Student: The target is a bacterial PqqD family protein, possibly one domain of it: MAILPMPQTALVLVADVSVIFRSDANGGGVLYHPGSDRAYSVNQLGASIWMLLRKEISSGEIISQMQASLSPDNPPSLREDVEAFLASLVENELAHASE

The starting nanobody, numbered sequentially like the target, is: DVQLVESGGGLVHPGGSLRLSCAASGRTSSIKLMGWFRQAPGKDREFVAAISSSGFLMYYADSVQGRFTISRDNDKNSVYLQMNSLKPEDTAVYYCAADRDSLGVEEEEEYDYWGRGTQVTVSS

Predicted complex (target, then binder):
Amino acid sequence: MAILPMPQTALVLVADVSVIFRSDANGGGVLYHPGSDRAYSVNQLGASIWMLLRKEISSGEIISQMQASLSPDNPPSLREDVEAFLASLVENELAHASE
Amino acid sequence: DVQLVESGGGLVHPGGSLRLSCAASGRTSSIKLMGWFRQAPGKDREFVAAISSSGFLMYYADSVQGRFTISRDNDKNSVYLQMNSLKPEDTAVYYCAADRDSLGVEEEEEYDYWGRGTQVTVSS
Repeated sequence: MAILPMPQTALVLVADVSVIFRSDANGGGVLYHPGSDRAYSVNQLGASIWMLLRKEISSGEIISQMQASLSPDNPPSLREDVEAFLASLVENELAHASE
Repeated sequence: DVQLVESGGGLVHPGGSLRLSCAASGRTSSIKLMGWFRQAPGKDREFVAAISSSGFLMYYADSVQGRFTISRDNDKNSVYLQMNSLKPEDTAVYYCAADRDSLGVEEEEEYDYWGRGTQVTVSS
């Protein structure tokens, strides 16, 4: 019997409904949080992750989809970079996490 | 234990472009944010731009939005500031800075490490 490892507290995330995204010609864009009146620039990878956040999605699933999309050219730090980015989104109230 | 070395400064005419580089060495794995500040003669040092450790999230001062682009290289040891459409008011010493957390992105007192600066002069 194979026991699949339980994911460590996989965060389920979703974009804040008030945040406005405007894409640019290079595949990135700008996130605007009207509550804080702050704008944040994202590159193409950040924008791709933002599109996944329009519905609830786990951090593990985000990483899996990004790995598949970038294969075979996955940066060795991709998982860490995605996790840091998601943490920044939550810290800036651009996205919300739950267990 | 982190060292930051700027390069790429110089003299340029209004409307011109320059590309600044900042190379980080030492215990760079603890760095969460890298960015640029500038100080014109007789003025306080002010925030210019910053980029997160992931490279996915960037911040710009209003005065440079749309003209300056911050980026980092594939190995994450260098950060670049592409400065286009330069104006005389962009004349300053530009400092590279790094922070071990991402709080207070525009607040110079929150950055742990600083370079020595590189002069940018925009003059006809």

All structures and binding effects here are computed, not measured.

The first trial changes the binder's leucine 103 to isoleucine. This CDR3 residue only grazes the target's Glu91. What happens?

Tutor: The mutation is predicted to be harmless but no help, so the baseline, our best design so far, stays. Ile103 grazes Glu91 just as leucine does.

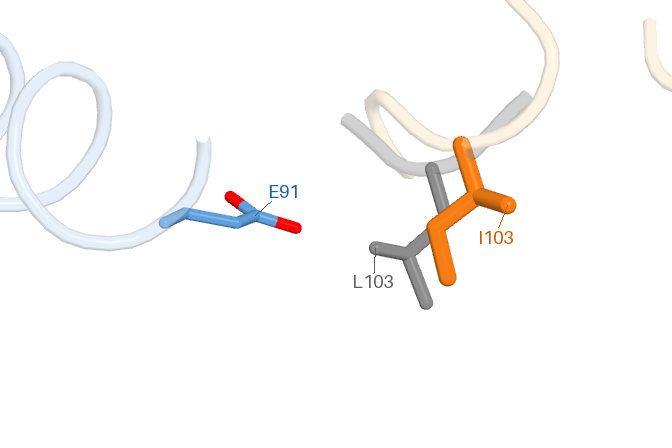
Leucine 103 to isoleucine beside Glu91, with the old side chain gray, the new one orange and the target blue. Dashes in these pictures mark polar contacts in a single prediction; only those that persist from model to model count as bonds in the text.

Student: What about leucine 57 to threonine with methionine 58 to phenylalanine, in CDR2? Leu57 rests on the target's Tyr40 and Phe85. Met58 pairs backbones with the target's Ser41 and touches Val42 and Asn43.

Tutor: The pair ranks worse, with no reliable binding arrangement predicted. Threonine may offer too little hydrophobic surface, or phenylalanine may crowd the strand; this trial cannot separate them.

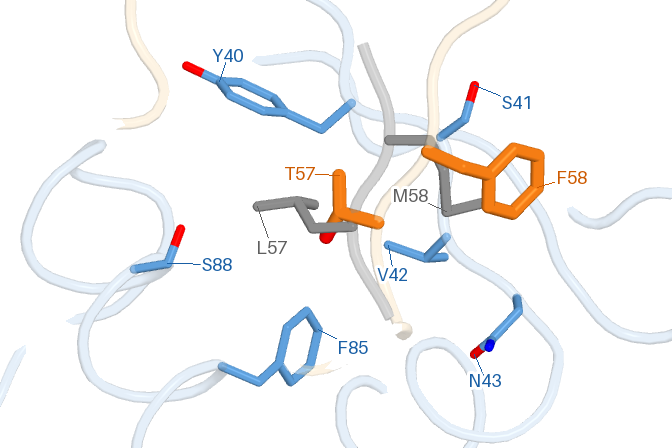
Leucine 57 to threonine and methionine 58 to phenylalanine, with target Tyr40, Ser41 and Phe85.

Student: And phenylalanine 56 to histidine? Phe56 shares a backbone hydrogen bond with the target's Asn43 and nestles against Leu45, Ile49, Asp81, Val82 and Phe85.

Tutor: That is a predicted loss, and the binder's placement becomes uncertain. A smaller, polar ring probably suits this largely hydrophobic pocket poorly.

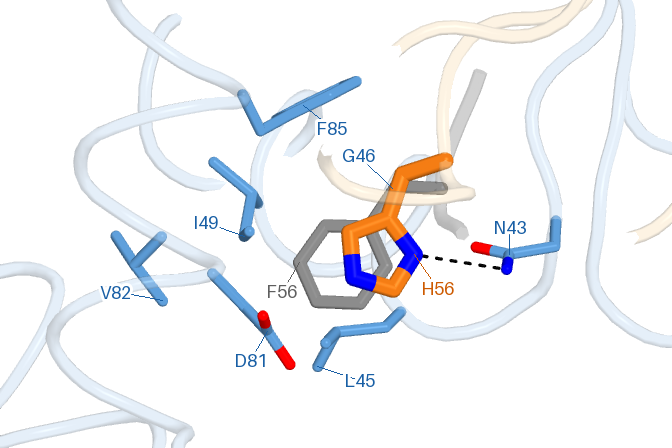
Phenylalanine 56 to histidine among target Leu45, Ile49, Val82 and Phe85.

Student: Next is serine 54 to tryptophan. Ser54 lies against the target's Asp81.

Tutor: Tryptophan ranks worse and yields no dependable complex. There may be too little room for it so close to the target's helix.

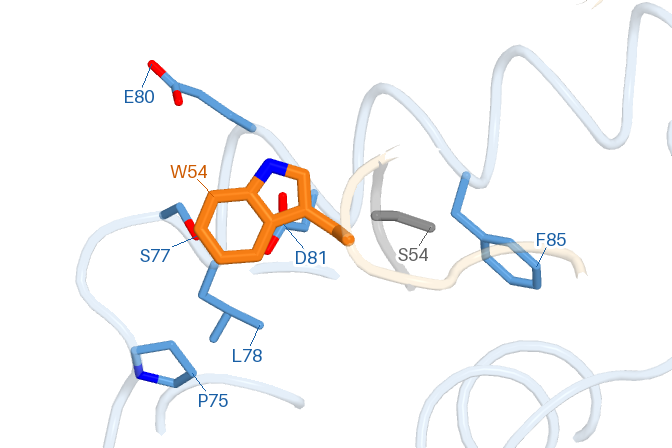
Serine 54 to tryptophan, laid onto the earlier design's pose, near target Leu78, Asp81 and Phe85.

Student: How about serine 53 to lysine with phenylalanine 56 to valine? Ser53 brushes the target's Asp81 and Ala84, while Phe56 fills the pocket.

Tutor: Together they are predicted to be harmful, leaving the binding position unresolved. Valine plausibly underfills the pocket, though lysine's share is unknown.

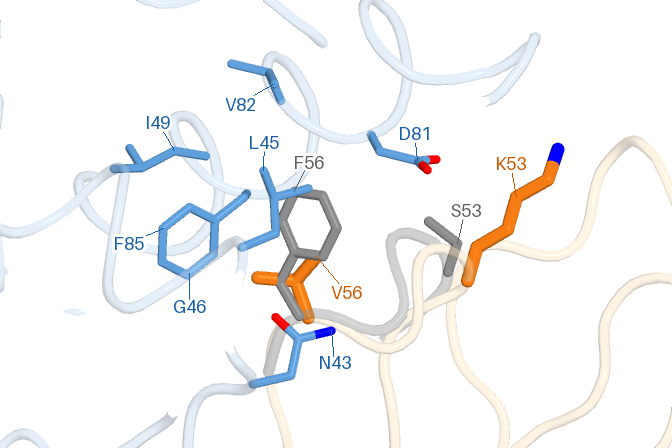
Serine 53 to lysine and phenylalanine 56 to valine, with target Ile49, Asp81 and Phe85.

Student: What of glycine 55 to arginine? Its backbone hydrogen-bonds to the target's Asn43.

Tutor: It ranks worse, with no trustworthy contacts to inspect. Glycine permits backbone angles that other residues resist, and this turn may need them.

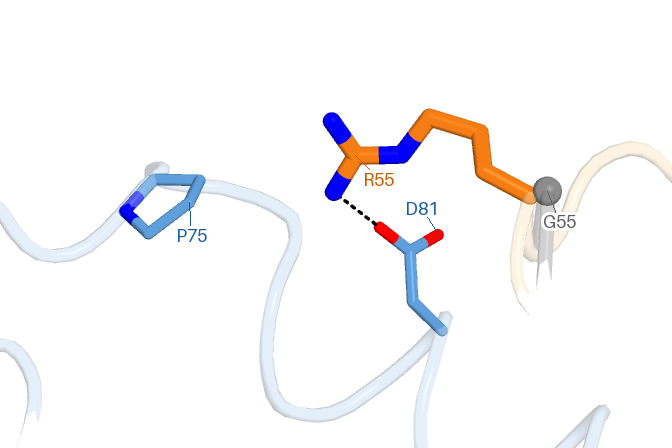
Glycine 55 to arginine near target Pro75 and Asp81.

Student: Suppose we change phenylalanine 56 to glycine, removing the ring from between the target's Leu45, Ile49 and Phe85?

Tutor: The result is a predicted loss and an uncertain complex. Glycine could still make the backbone bond, but presumably leaves the pocket empty.

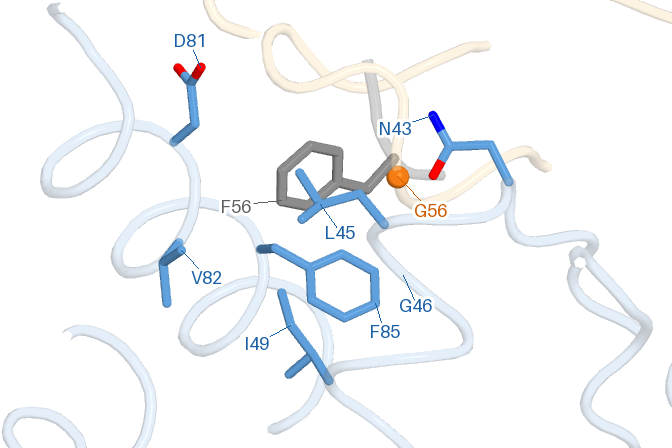
Phenylalanine 56 to glycine, with target Asn43, Leu45, Ile49 and Phe85.

Student: What does serine 54 to aspartate do, given that the serine touches the target's Asp81?

Tutor: It is predicted to be harmful, and no placement is convincing. Two neighboring negative charges would likely repel.

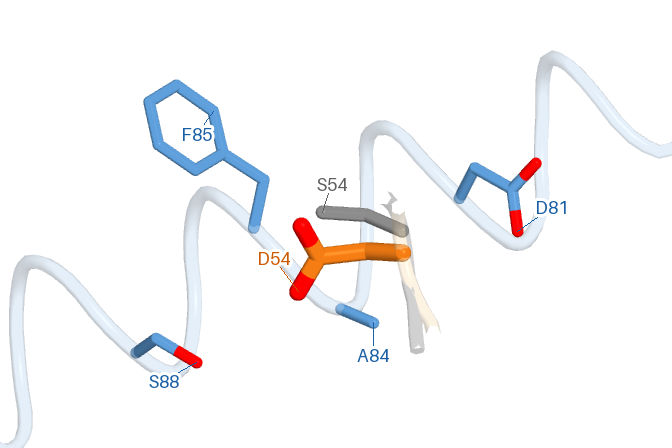
Serine 54 to aspartate beside target Asp81, Ala84 and Phe85.

Student: Now leucine 103 to lysine, where the leucine scarcely reaches the target's Glu91?

Tutor: This is a predicted gain and becomes the baseline. Lys103 packs against Glu91, and the binder's Tyr59 gains a hydrogen bond to the target's Asn92. A polar residue may suit this acidic edge better than leucine or isoleucine, although no salt bridge appears.

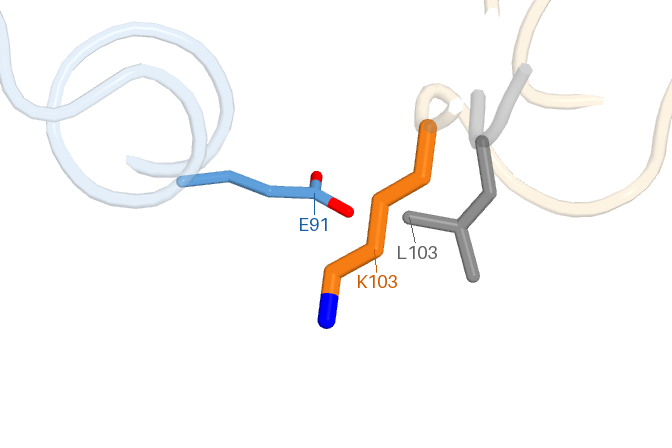
Leucine 103 to lysine beside target Glu91.

Student: With Lys103 in place, how does phenylalanine 56 to histidine fare? The ring still sits against the target's Leu45, Ile49 and Phe85.

Tutor: It ranks far worse, again without a reliable complex. Lys103 apparently cannot make up for a polar ring in that pocket.

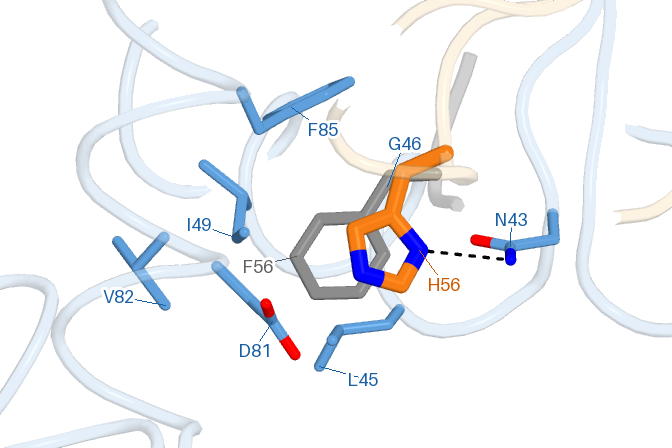
Phenylalanine 56 to histidine in the Lys103 design, with target Leu45, Ile49 and Phe85.

Student: And serine 52 to aspartate? This CDR2 serine makes only glancing contact with the target's Ser88.

Tutor: That brings a large predicted gain and joins Lys103 in the baseline. Asp52 hydrogen-bonds to Ser88 and packs against it. The binder's Leu57 now reaches the target's Ser88 and Leu89. Its Tyr59 picks up the target's Arg38 but loses the Asn92 bond, and its Tyr60 leaves the target's Ser41. The longer side chain, a good hydrogen-bond acceptor, probably seats the loop better on the helix.

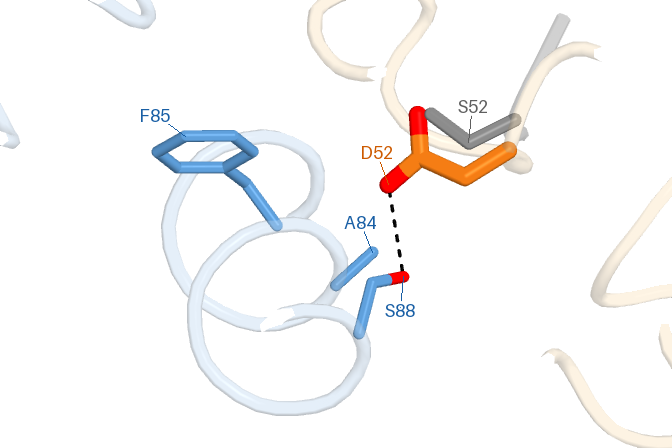
Serine 52 to aspartate, with target Ala84, Phe85 and Ser88.

Student: What about aspartate 101 to serine with lysine 103 to serine? Both now lightly touch the target's Glu91, and Lys103 also brushes Asn92.

Tutor: The pair ranks better, so the baseline now carries Asp52, Ser101 and Ser103. Ser101 still only skims Glu91, while Ser103 packs against it. Removing a negative charge near the glutamate may help, as may a smaller residue at 103, but neither mutation can be credited alone.

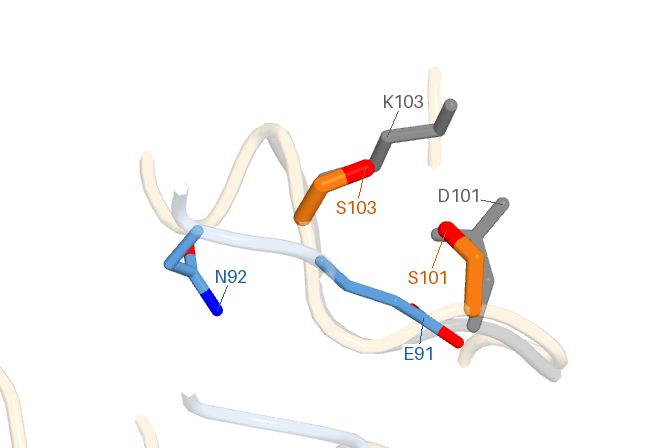
Aspartate 101 to serine and lysine 103 to serine near target Glu91 and Asn92.

Student: Next comes serine 54 to aspartate with glutamate 106 to isoleucine. Ser54 now contacts the target's Asp81, Ala84 and Phe85, and Glu106 forms a salt bridge with its Arg38.

Tutor: The predicted loss is large. Ile106 makes no lasting target contact, and Asp54 leaves Ala84 while staying against Asp81 and Phe85. Among other shifts, the binder's Asp52 and Leu57 stop packing against the target's Ser88 and Tyr40, respectively. Charge repulsion and the missing salt bridge may both contribute, but only Asp54 has ranked worse on its own.

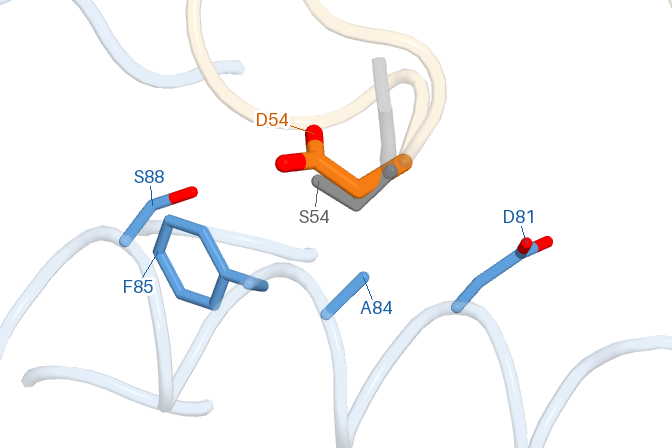
Serine 54 to aspartate, with target Asp81, Ala84, Phe85 and Ser88.

Student: What if we change aspartate 52 to asparagine? Asp52 touches and hydrogen-bonds to the target's Ser88.

Tutor: Asparagine ranks worse, although it keeps both interactions. The binder's Ser54 loses the target's Ala84, while its Gly55 bonds to Asn43 and its Phe56 touches Val82. These contacts do not explain the drop. Perhaps the charged carboxylate is the stronger acceptor, or holds the loop in better shape.

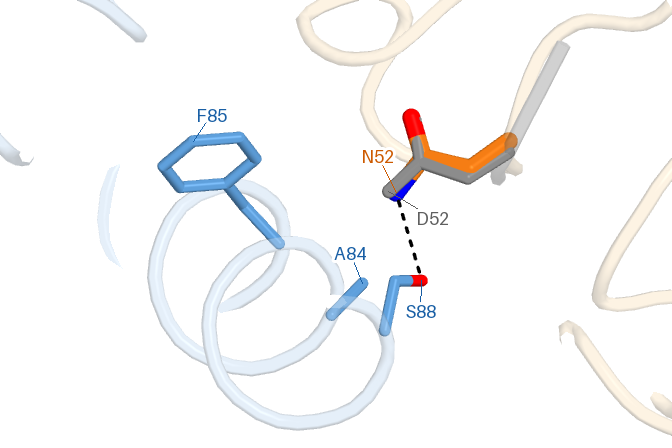
Aspartate 52 to asparagine, with target Ala84, Phe85 and Ser88.

Student: And serine 53 to isoleucine, where the serine just brushes the target's Asp81 and Ala84?

Tutor: It is predicted to be harmless, with no gain, so Ser53 stays. Ile53 only grazes Ala84, suggesting that this side chain lies mostly outside the interface.

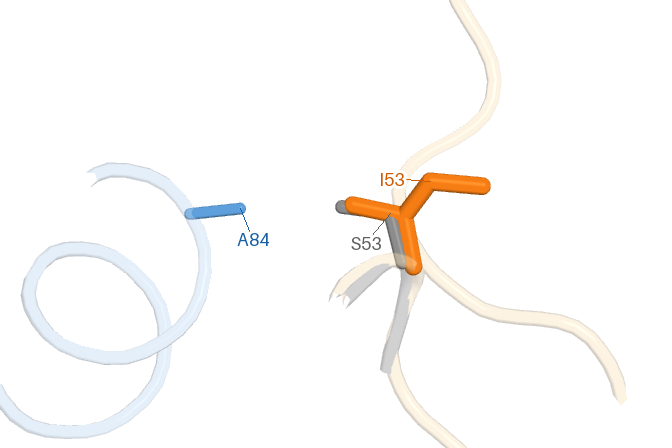
Serine 53 to isoleucine near target Ala84.

Student: How about phenylalanine 56 to valine with serine 102 to histidine? Phe56 contacts the target's Asn43, Leu45, Gly46, Ile49, Asp81 and Phe85. Ser102 rests on the target's Ser88, hydrogen-bonds to Glu91, and makes backbone bonds to Glu91 and Asn92.

Tutor: This combination ranks far worse. Val56 keeps the backbone bond but touches only Asn43 and Phe85. His102 bonds to Ser88 and packs against Glu91, giving up the bonds to Glu91 and Asn92. The binder's Leu57 also loses the target's Leu89, and its Tyr59 trades Arg38 and Ala39 for Asn92. An underfilled pocket and lost hydrogen bonds probably both matter, in unknown proportions.

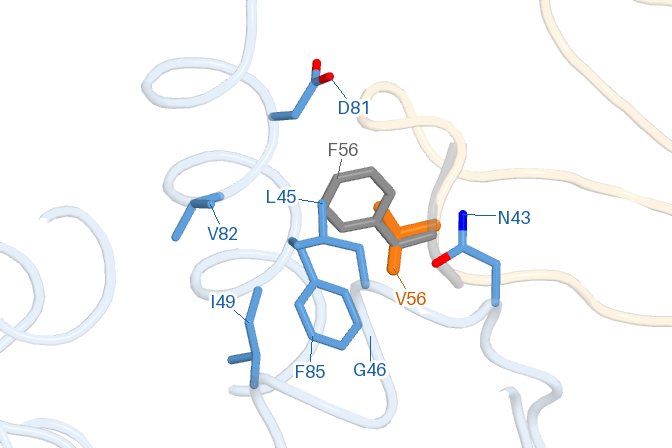
Phenylalanine 56 to valine, with target Asn43, Leu45, Ile49 and Phe85.

Student: What about serine 102 to asparagine alone, starting from the same bonds to the target's Glu91 and Asn92?

Tutor: It is predicted to be harmful. Like histidine, Asn102 bonds to Ser88 instead and merely packs against Glu91. The binder's Gly55 and Met58 gain contact with the target's Asn43, but Ser103 leaves Glu91 and the Glu106 salt bridge to the target's Arg38 disappears. A larger side chain seems to push CDR3 out of position.

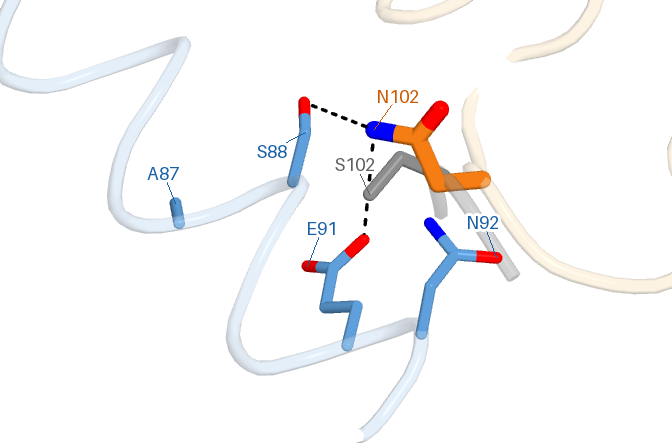
Serine 102 to asparagine, with target Ser88, Glu91 and Asn92.

Student: And serine 103 to glycine? Ser103 lies against the target's Glu91.

Tutor: It ranks about the same, so the baseline holds. Gly103 makes a backbone hydrogen bond to Glu91, which may offset the lost packing.

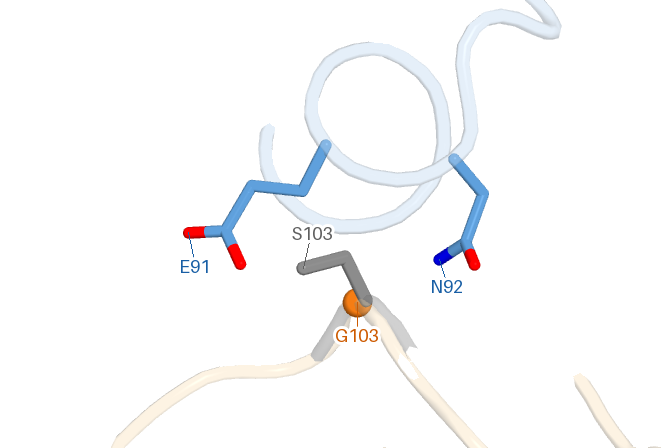
Serine 103 to glycine near target Glu91 and Asn92.

Student: Which design comes out best overall?

Tutor: The one with serine 52 to aspartate, aspartate 101 to serine and leucine 103 to serine, the last reached by way of lysine. It ranks far better than the start, and its interface is predicted with confidence.

Its sequence is: DVQLVESGGGLVHPGGSLRLSCAASGRTSSIKLMGWFRQAPGKDREFVAAIDSSGFLMYYADSVQGRFTISRDNDKNSVYLQMNSLKPEDTAVYYCAADRSSSGVEEEEEYDYWGRGTQVTVSS

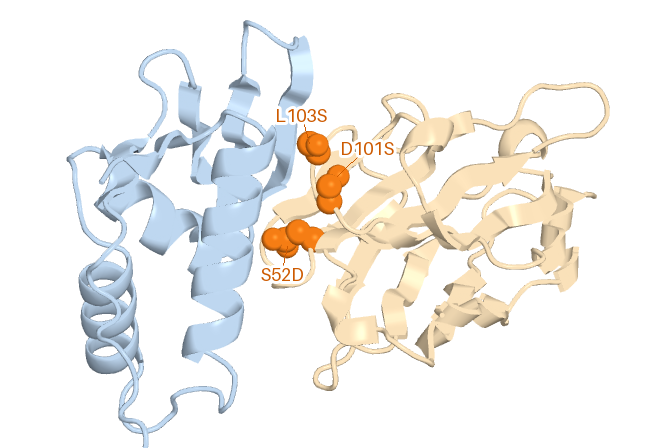
The final complex, with the target pale blue, the binder pale orange and the changed side chains as orange spheres.

Student: So what does this target want from a binder?

Tutor: The predictions favor a hydrophobic CDR2 core with polar contacts around it. The binder's Phe56 fills the pocket lined by the target's Leu45, Ile49 and Phe85, and its Leu57 covers the target's Tyr40, Phe85, Leu89 and Leu94. Backbone bonds from Phe56 and Met58 hold the target's Asn43 and Ser41, while the binder's Tyr59 lies along that strand.

Facing the target's helix, they favor aspartate at 52 for Ser88, a small uncharged residue at 54 beside Asp81, and serine at 102 for Glu91 and Asn92. Glycine is preferred at 55, serine at 101 does well alongside Ser103, and positions 53 and 103 allow some variety. Modelled salt bridges join the binder's Lys32, Lys76 and Glu106 to the target's Glu91, Asp81 and Arg38, respectively, though none is tested alone.

The predictions argue against a smaller or polar residue at 56, bulk or negative charge at 54, arginine at 55, threonine at 57 combined with phenylalanine at 58, and a larger side chain at 102.